Q: The target is SH3 domain-binding glutamic acid-rich-like protein 3 from Clupeocephala.

Target sequence: MRKGTARSDNIQPVSTPKLFAVSDLRKTPKKVKSQQAEVMRILESKSIKYELIDISVGGAVRDEMRSKSGNPTAIPPQIFNEDQYCGNYDMFSEAVEADTVEQFLKIA

Starting minibinder: SERERIIRELEREEERAQAELAKLRVQRDRVYQRLREADAELDRVENVDPVEAARLRRIIRRLEREAEVLRQPFRAIRKRISALLDLIDQ

The predicted pose of the binder on its target:
Amino acid sequence: MRKGTARSDNIQPVSTPKLFAVSDLRKTPKKVKSQQAEVMRILESKSIKYELIDISVGGAVRDEMRSKSGNPTAIPPQIFNEDQYCGNYDMFSEAVEADTVEQFLKIA
Amino acid sequence: SERERIIRELEREEERAQAELAKLRVQRDRVYQRLREADAELDRVENVDPVEAARLRRIIRRLEREAEVLRQPFRAIRKRISALLDLIDQ
């Protein structure tokens, strides 16, 4: 795909995506384990720095994830850039398949 | 037990589905690598050799179609893996 690929000399502070996930895996559903691990693996393989927000630390963090995603039953993983909702696992996977991960994360 | 046997069967199916996903990723990576190579070559010749530029644009369009064709198999295998994991989690 031919897009304007000329390098920019305008350096902006890098915003850091936030990944809401569960660090305590002992009673975490296998689906959640699998999906959040895949998000982390892909971000790391692309050398994309991200902040991990652990919802197992308390209900306030989980409620923040659900409120900011606009889904009161949201499950991890959920991905944000600052206060902007980027998407869930399915939306992230579509971006990976379309080679638009940086756009999805709002860092490009 | 019967439940344990069913879970083991679902886990084997999930493993096979993950292997198919890995194969699709290899195919996708090859298509996008070829796209990057063709794009770079087009950048080099676009204002110098119109015949070669036209040939490269046709190649790029074909590769873009190949990437698009892969989206449905990706969605299908992701949906299958999700369903299998839901059954394993009950």

Every structure and effect here comes from computer prediction rather than measurement.

What does the binder change E46Y do?

A: Predicted binding is about the same, so the starting design remains the parent sequence, on which the next change is made. Neither glutamate nor tyrosine at this helix 1 position keeps a steady contact with the target.

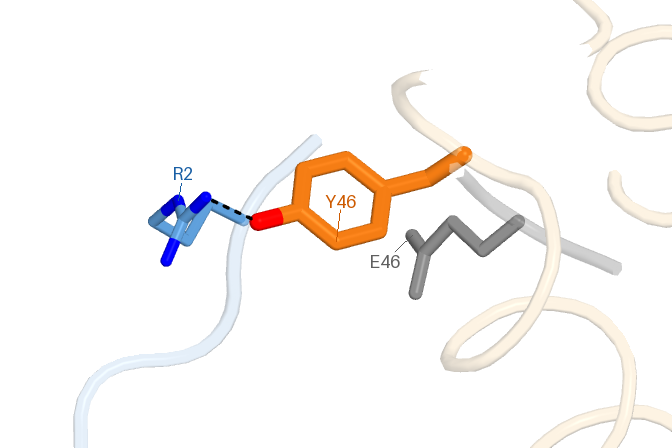
E46Y is shown with target Arg2, with the old side chain in gray, the new one in orange and target residues in blue. Each close-up shows one of several predicted models, with close polar atoms joined by dashes; the text follows the consensus of the predictions, so the two can differ.

Q: What about Y32F, also in helix 1?

A: It is predicted to impair binding, and the tyrosine stays. Binder Tyr32 hydrogen-bonds to the backbone of target Glu97 and rests against Ala98 and Asp99. Phenylalanine lacks the hydroxyl and keeps only the Asp99 contact, while binder Arg28 loses its hold on target Val96 and Glu97. The hydroxyl probably helps seat this part of the helix.

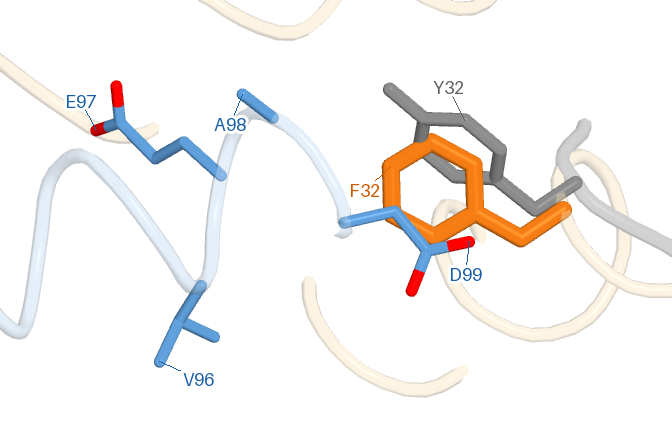
Y32F is shown with target Val96, Glu97, Ala98 and Asp99.

Q: And R28A, one helical turn away?

A: Predicted binding is stronger, and R28A enters the parent sequence. Binder Arg28 has a hydrogen bond to the target's Val96 backbone, a contact with Glu97 and a salt bridge to Asp99. Alanine gives these up, while binder Arg78 gains packing against target Glu97. The contacts alone do not explain why this trade helps.

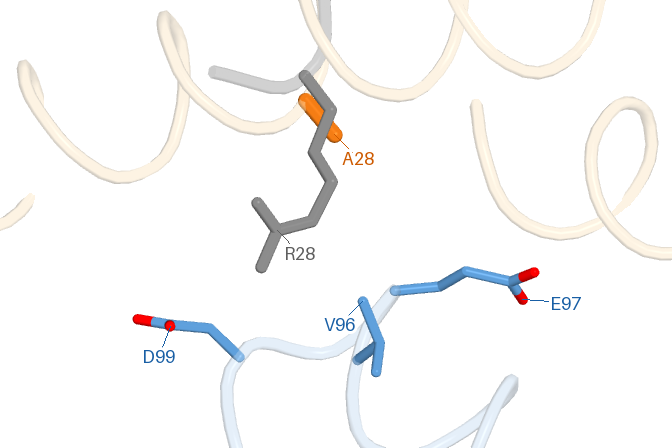
R28A is shown with target Val96, Glu97 and Asp99.

Q: How does R36V fare?

A: Predicted binding is much weaker, so the change is dropped. Binder Arg36, in helix 1, forms a salt bridge with target Asp99, which a short, uncharged valine cannot do. That pairing may matter especially with binder Arg28 gone, but the variant cannot be placed reliably on the target.

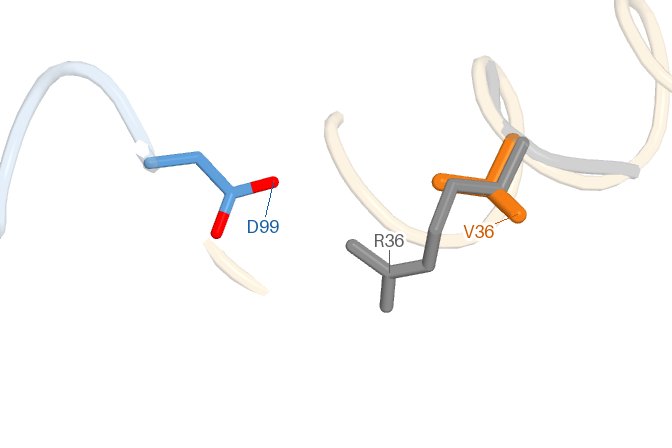
R36V is laid onto the earlier design's pose beside target Asp99.

Q: What happens with L21K?

A: This change is predicted to improve binding and is carried forward. In helix 1, binder Leu21 only grazes target Glu38. Lysine forms a salt bridge with it and a hydrogen bond to target Tyr89, although binder Arg78 stops packing against target Glu97. A long side chain with a positive tip seems to suit these polar partners.

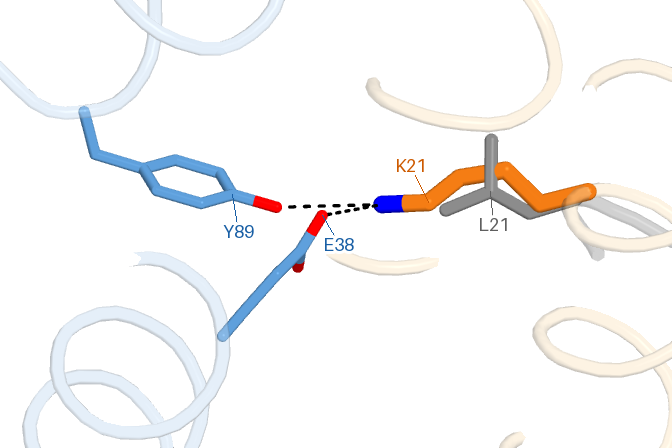
L21K is shown with target Glu38 and Tyr89.

Q: What is the effect of E11D?

A: It is predicted to impair binding severely, and the parent sequence keeps its glutamate. Binder Glu11, early in helix 1, makes a salt bridge with target Lys30. Aspartate has the same charge but is one carbon shorter, so reach may be the problem. With no dependable model of this complex, that remains an inference.

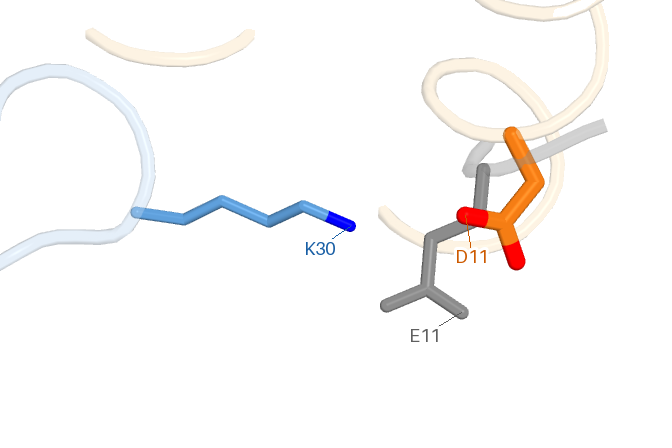
E11D is laid onto the earlier design's pose beside target Lys30.

Q: Over in helix 2, what does R78Q do?

A: Predicted binding is weaker, so arginine is retained. Binder Arg78 lies against target Ser93 and forms salt bridges with Asp90, Glu94 and Glu97. Glutamine instead touches and hydrogen-bonds to target Tyr89, while binder Arg75 pairs with target Glu94. These gains apparently cannot replace a positive charge within the acidic cluster.

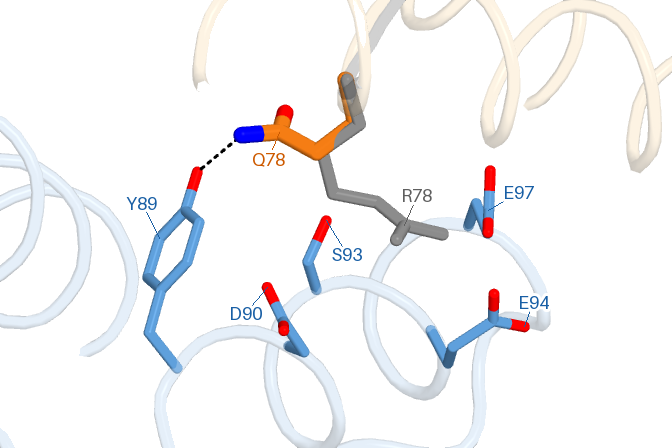
R78Q is shown with target Tyr89, Asp90, Ser93, Glu94 and Glu97.

Q: And F74M, in the same helix?

A: With methionine, predicted binding is stronger, and F74M joins R28A and L21K in the parent sequence. Both side chains lie against target Glu97, but binder Arg71 now does too. Flexible methionine may leave its neighbor more room than the rigid ring does.

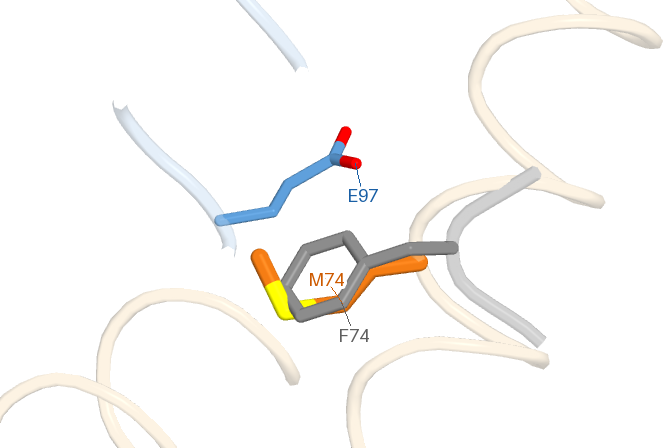
F74M is shown with target Glu97.

Q: What comes of Y32T?

A: Threonine is predicted to impair binding and is not kept. It touches target Asp99 but loses the tyrosine's contact with Ala98 and its bond to the Glu97 backbone. Among other shifts, binder Arg78 loses its salt bridge to target Glu97, and binder Arg36 approaches the like charge of target Lys46. Together with Y32F, this suggests that the position needs both a hydroxyl and the ring's reach.

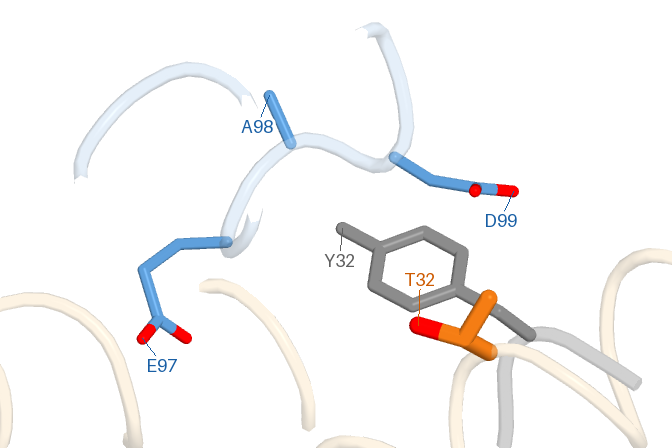
Y32T is shown with target Glu97, Ala98 and Asp99.

Q: How does the trial of R78Y turn out?

A: Predicted binding is far weaker, and the arginine stays. In the parent sequence, binder Arg78 rests on target Tyr89 and Ser93 while pairing with Asp90, Glu94 and Glu97. Tyrosine, like glutamine, removes the charge, and its ring may also be hard to accommodate. The variant's placement is too uncertain to assign contacts.

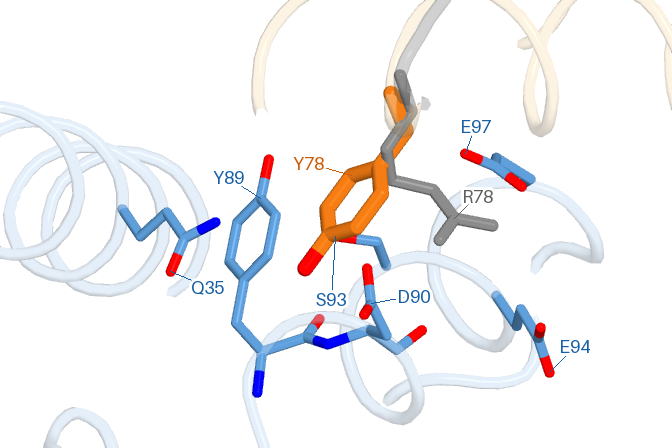
R78Y is laid onto the earlier design's pose beside target Tyr89, Asp90, Ser93, Glu94 and Glu97.

Q: What about D86I?

A: It is predicted to impair binding greatly and is discarded. Binder Asp86, in helix 2, both packs against target Lys31 and forms a salt bridge with it. Isoleucine preserves only the packing. Binder Ser82 also loses its hydrogen bond to that lysine, and binder Asp39 parts from target Arg2. Leaving the lysine without these polar partners is probably costly.

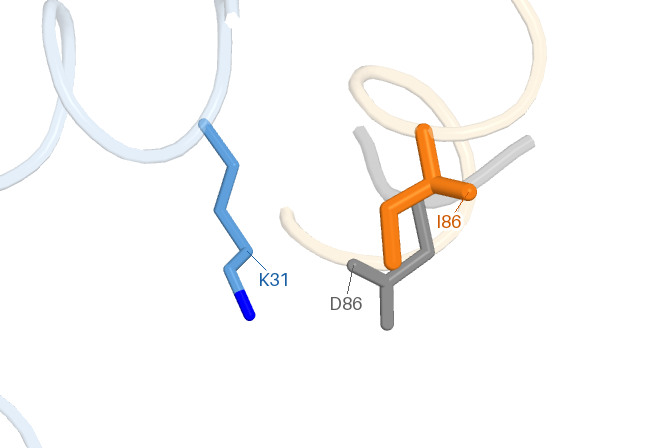
D86I is shown with target Lys31.

Q: And D89E, near the end of helix 2?

A: Predicted binding is weaker, so aspartate remains. Binder Asp89 sits against target Pro29 and Lys30 and hydrogen-bonds to the backbone of Lys30 and Lys31. Glutamate keeps only the Pro29 contact and the Lys30 bond, and binder Asp39 loses its salt bridge to target Arg2. The shorter acid seems better fitted to the backbone NH groups exposed where a target helix begins.

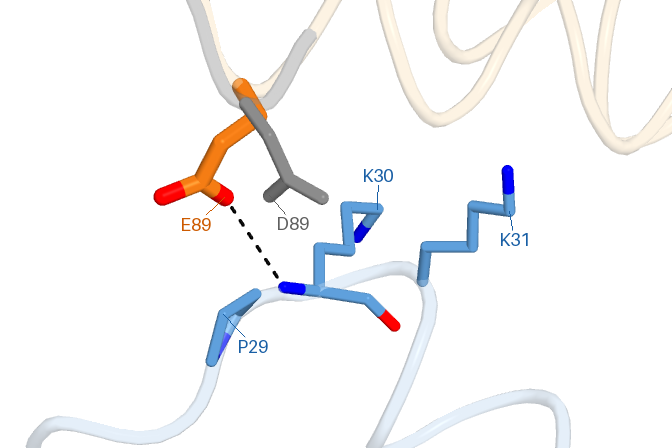
D89E is shown with target Pro29, Lys30 and Lys31.

Q: What does L85W do?

A: It leaves predicted binding essentially unchanged and is not adopted. Binder Leu85, in helix 2, lies against target Lys30 and Lys31. Tryptophan also reaches Ser34, Gln35 and Tyr89, with a hydrogen bond to Ser34. However, the losses include binder Glu11's salt bridge to target Lys30 and binder Lys21's bond to target Tyr89, so the effects may cancel.

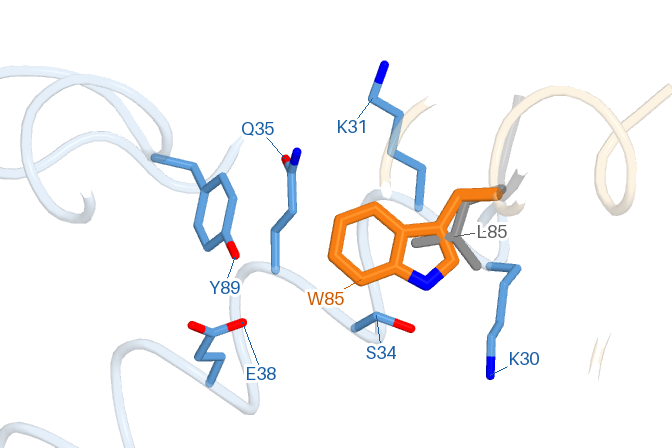
L85W is shown with target Lys30, Lys31, Ser34, Gln35, Glu38 and Tyr89.

Q: How does R25M fare?

A: The change is predicted to impair binding, and the parent sequence stands. Binder Arg25, in helix 1, packs against target Val96, whereas methionine only brushes Val96 and Ile42. Binder Asp39, Arg71 and Arg78 lose contacts too, suggesting a looser fit overall despite the more hydrophobic side chain.

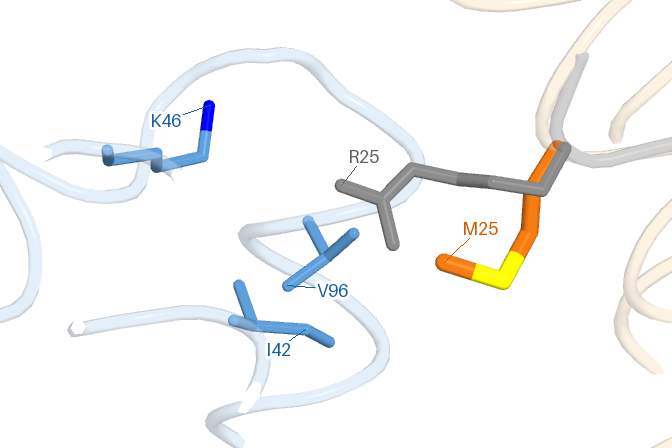
R25M is shown with target Ile42, Lys46 and Val96.

Q: What happens with L42M?

A: Predicted binding hardly moves, and leucine stays. Binder Leu42, in helix 1, touches target Arg2, while methionine makes no lasting contact. This packing against a target loop appears to contribute little.

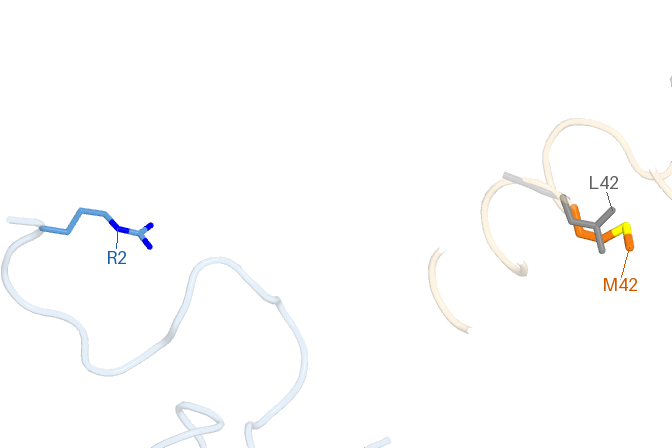
L42M is shown with target Arg2.

Q: What is the effect of K21I?

A: Predicted binding is weaker, so lysine is kept. Isoleucine loses the salt bridge to target Glu38 and the hydrogen bond to Tyr89, and merely skims Glu97. Binder Arg25 shifts from target Val96 to Glu38, apparently without making up the loss. As with the original leucine, a hydrocarbon seems a poor match here.

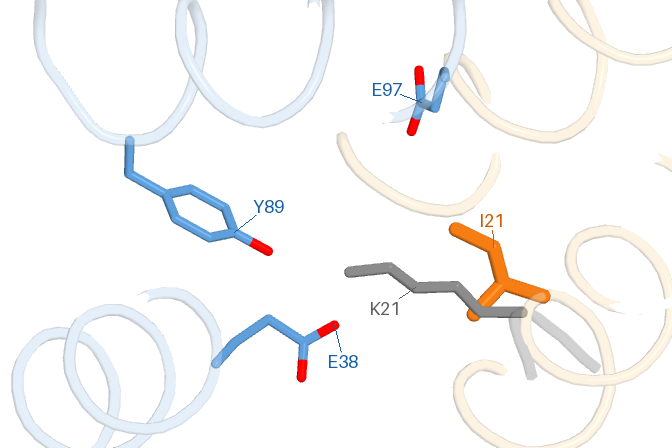
K21I is shown with target Glu38, Tyr89 and Glu97.

Q: And D89A?

A: Alanine is predicted to impair binding and is set aside. The packing against target Pro29 and Lys30 disappears, as do the backbone bonds to Lys30 and Lys31. Binder Glu11 also loses its salt bridge to target Lys30. Alongside D89E, this points to a need for a hydrogen-bond acceptor at a particular distance.

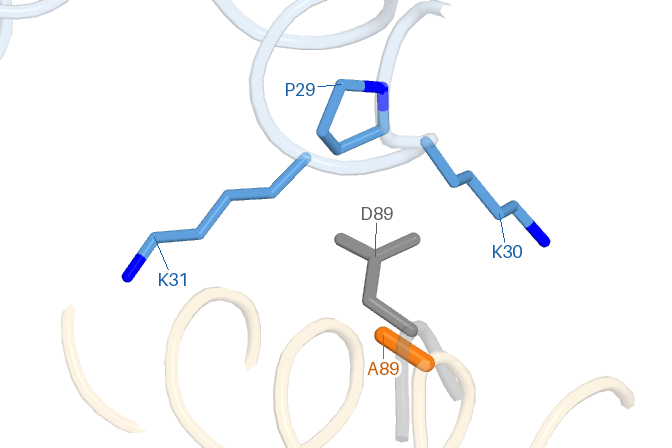
D89A is shown with target Pro29, Lys30 and Lys31.

Q: What comes of K21R?

A: Predicted binding is much the same, and the parent sequence keeps lysine. Arginine reproduces the salt bridge to target Glu38 and the hydrogen bond to Tyr89, though binder Asp39 no longer packs against target Arg2. Either long, positive side chain appears to serve.

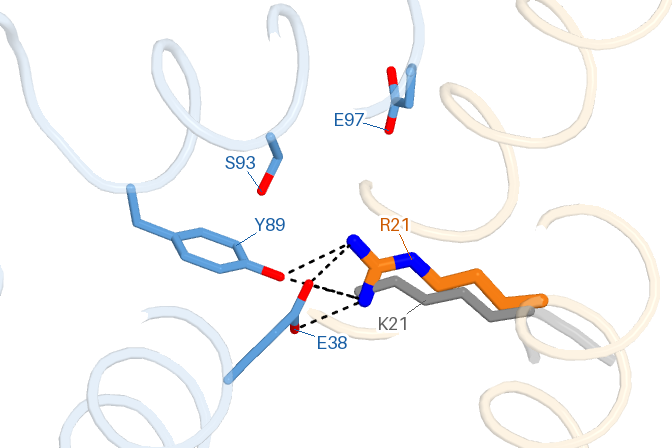
K21R is shown with target Glu38, Tyr89, Ser93 and Glu97.

Q: What about D86Q?

A: With glutamine, predicted binding is weaker, so aspartate stays. The neutral amide makes only glancing contact with target Lys31 and cannot form the salt bridge, and binder Arg25 comes away from target Val96. Both uncharged replacements fall short, which suggests that the negative charge matters.

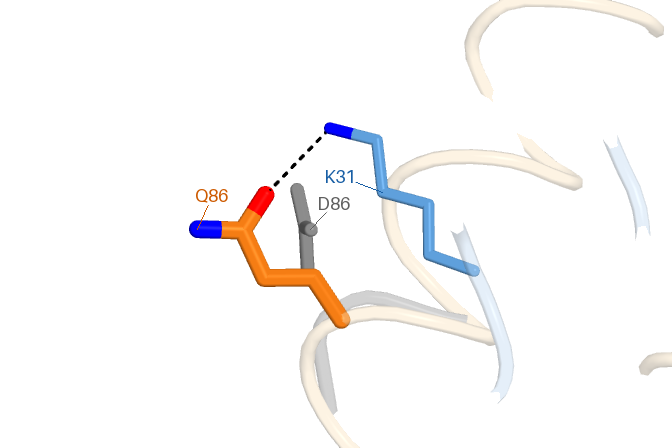
D86Q is shown with target Lys31.

Q: Which design is best overall?

A: It is R28A/L21K/F74M, whose predicted binding is much stronger than the starting design's and whose interface is modelled with confidence.

Final sequence: SERERIIRELEREEERAQAEKAKLRVQADRVYQRLREADAELDRVENVDPVEAARLRRIIRRLEREAEVLRQPMRAIRKRISALLDLIDQ

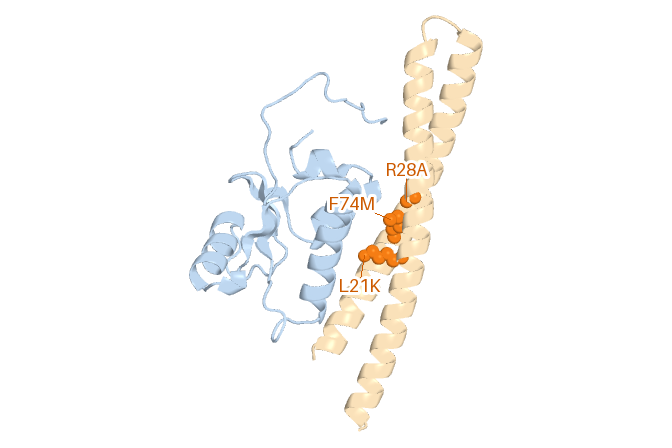
The final complex is shown with the target in pale blue, the binder in pale orange and the R28A/L21K/F74M side chains as orange spheres.

Q: What does this target want from a binder?

A: The predictions favor complementary charges on side chains of suitable length. Around target Lys30 and Lys31, that means binder acids: Glu11 and Asp86 for salt bridges, and Asp89 for backbone hydrogen bonds. The target's acidic surface calls for positive binder residues: lysine or arginine at 21 for target Glu38, Arg36 for target Asp99, and Arg78 for target Asp90, Glu94 and Glu97.

Along target Val96 to Asp99, the favored binder residues are Tyr32 with its far-reaching hydroxyl, Arg25, alanine over arginine at 28, and methionine over phenylalanine at 74.

The predictions argue against neutralizing those salt bridges, shortening binder Glu11, lengthening or truncating binder Asp89, and replacing binder Tyr32 with phenylalanine or threonine. Extra contact alone, as with tryptophan at binder position 85, need not strengthen predicted binding.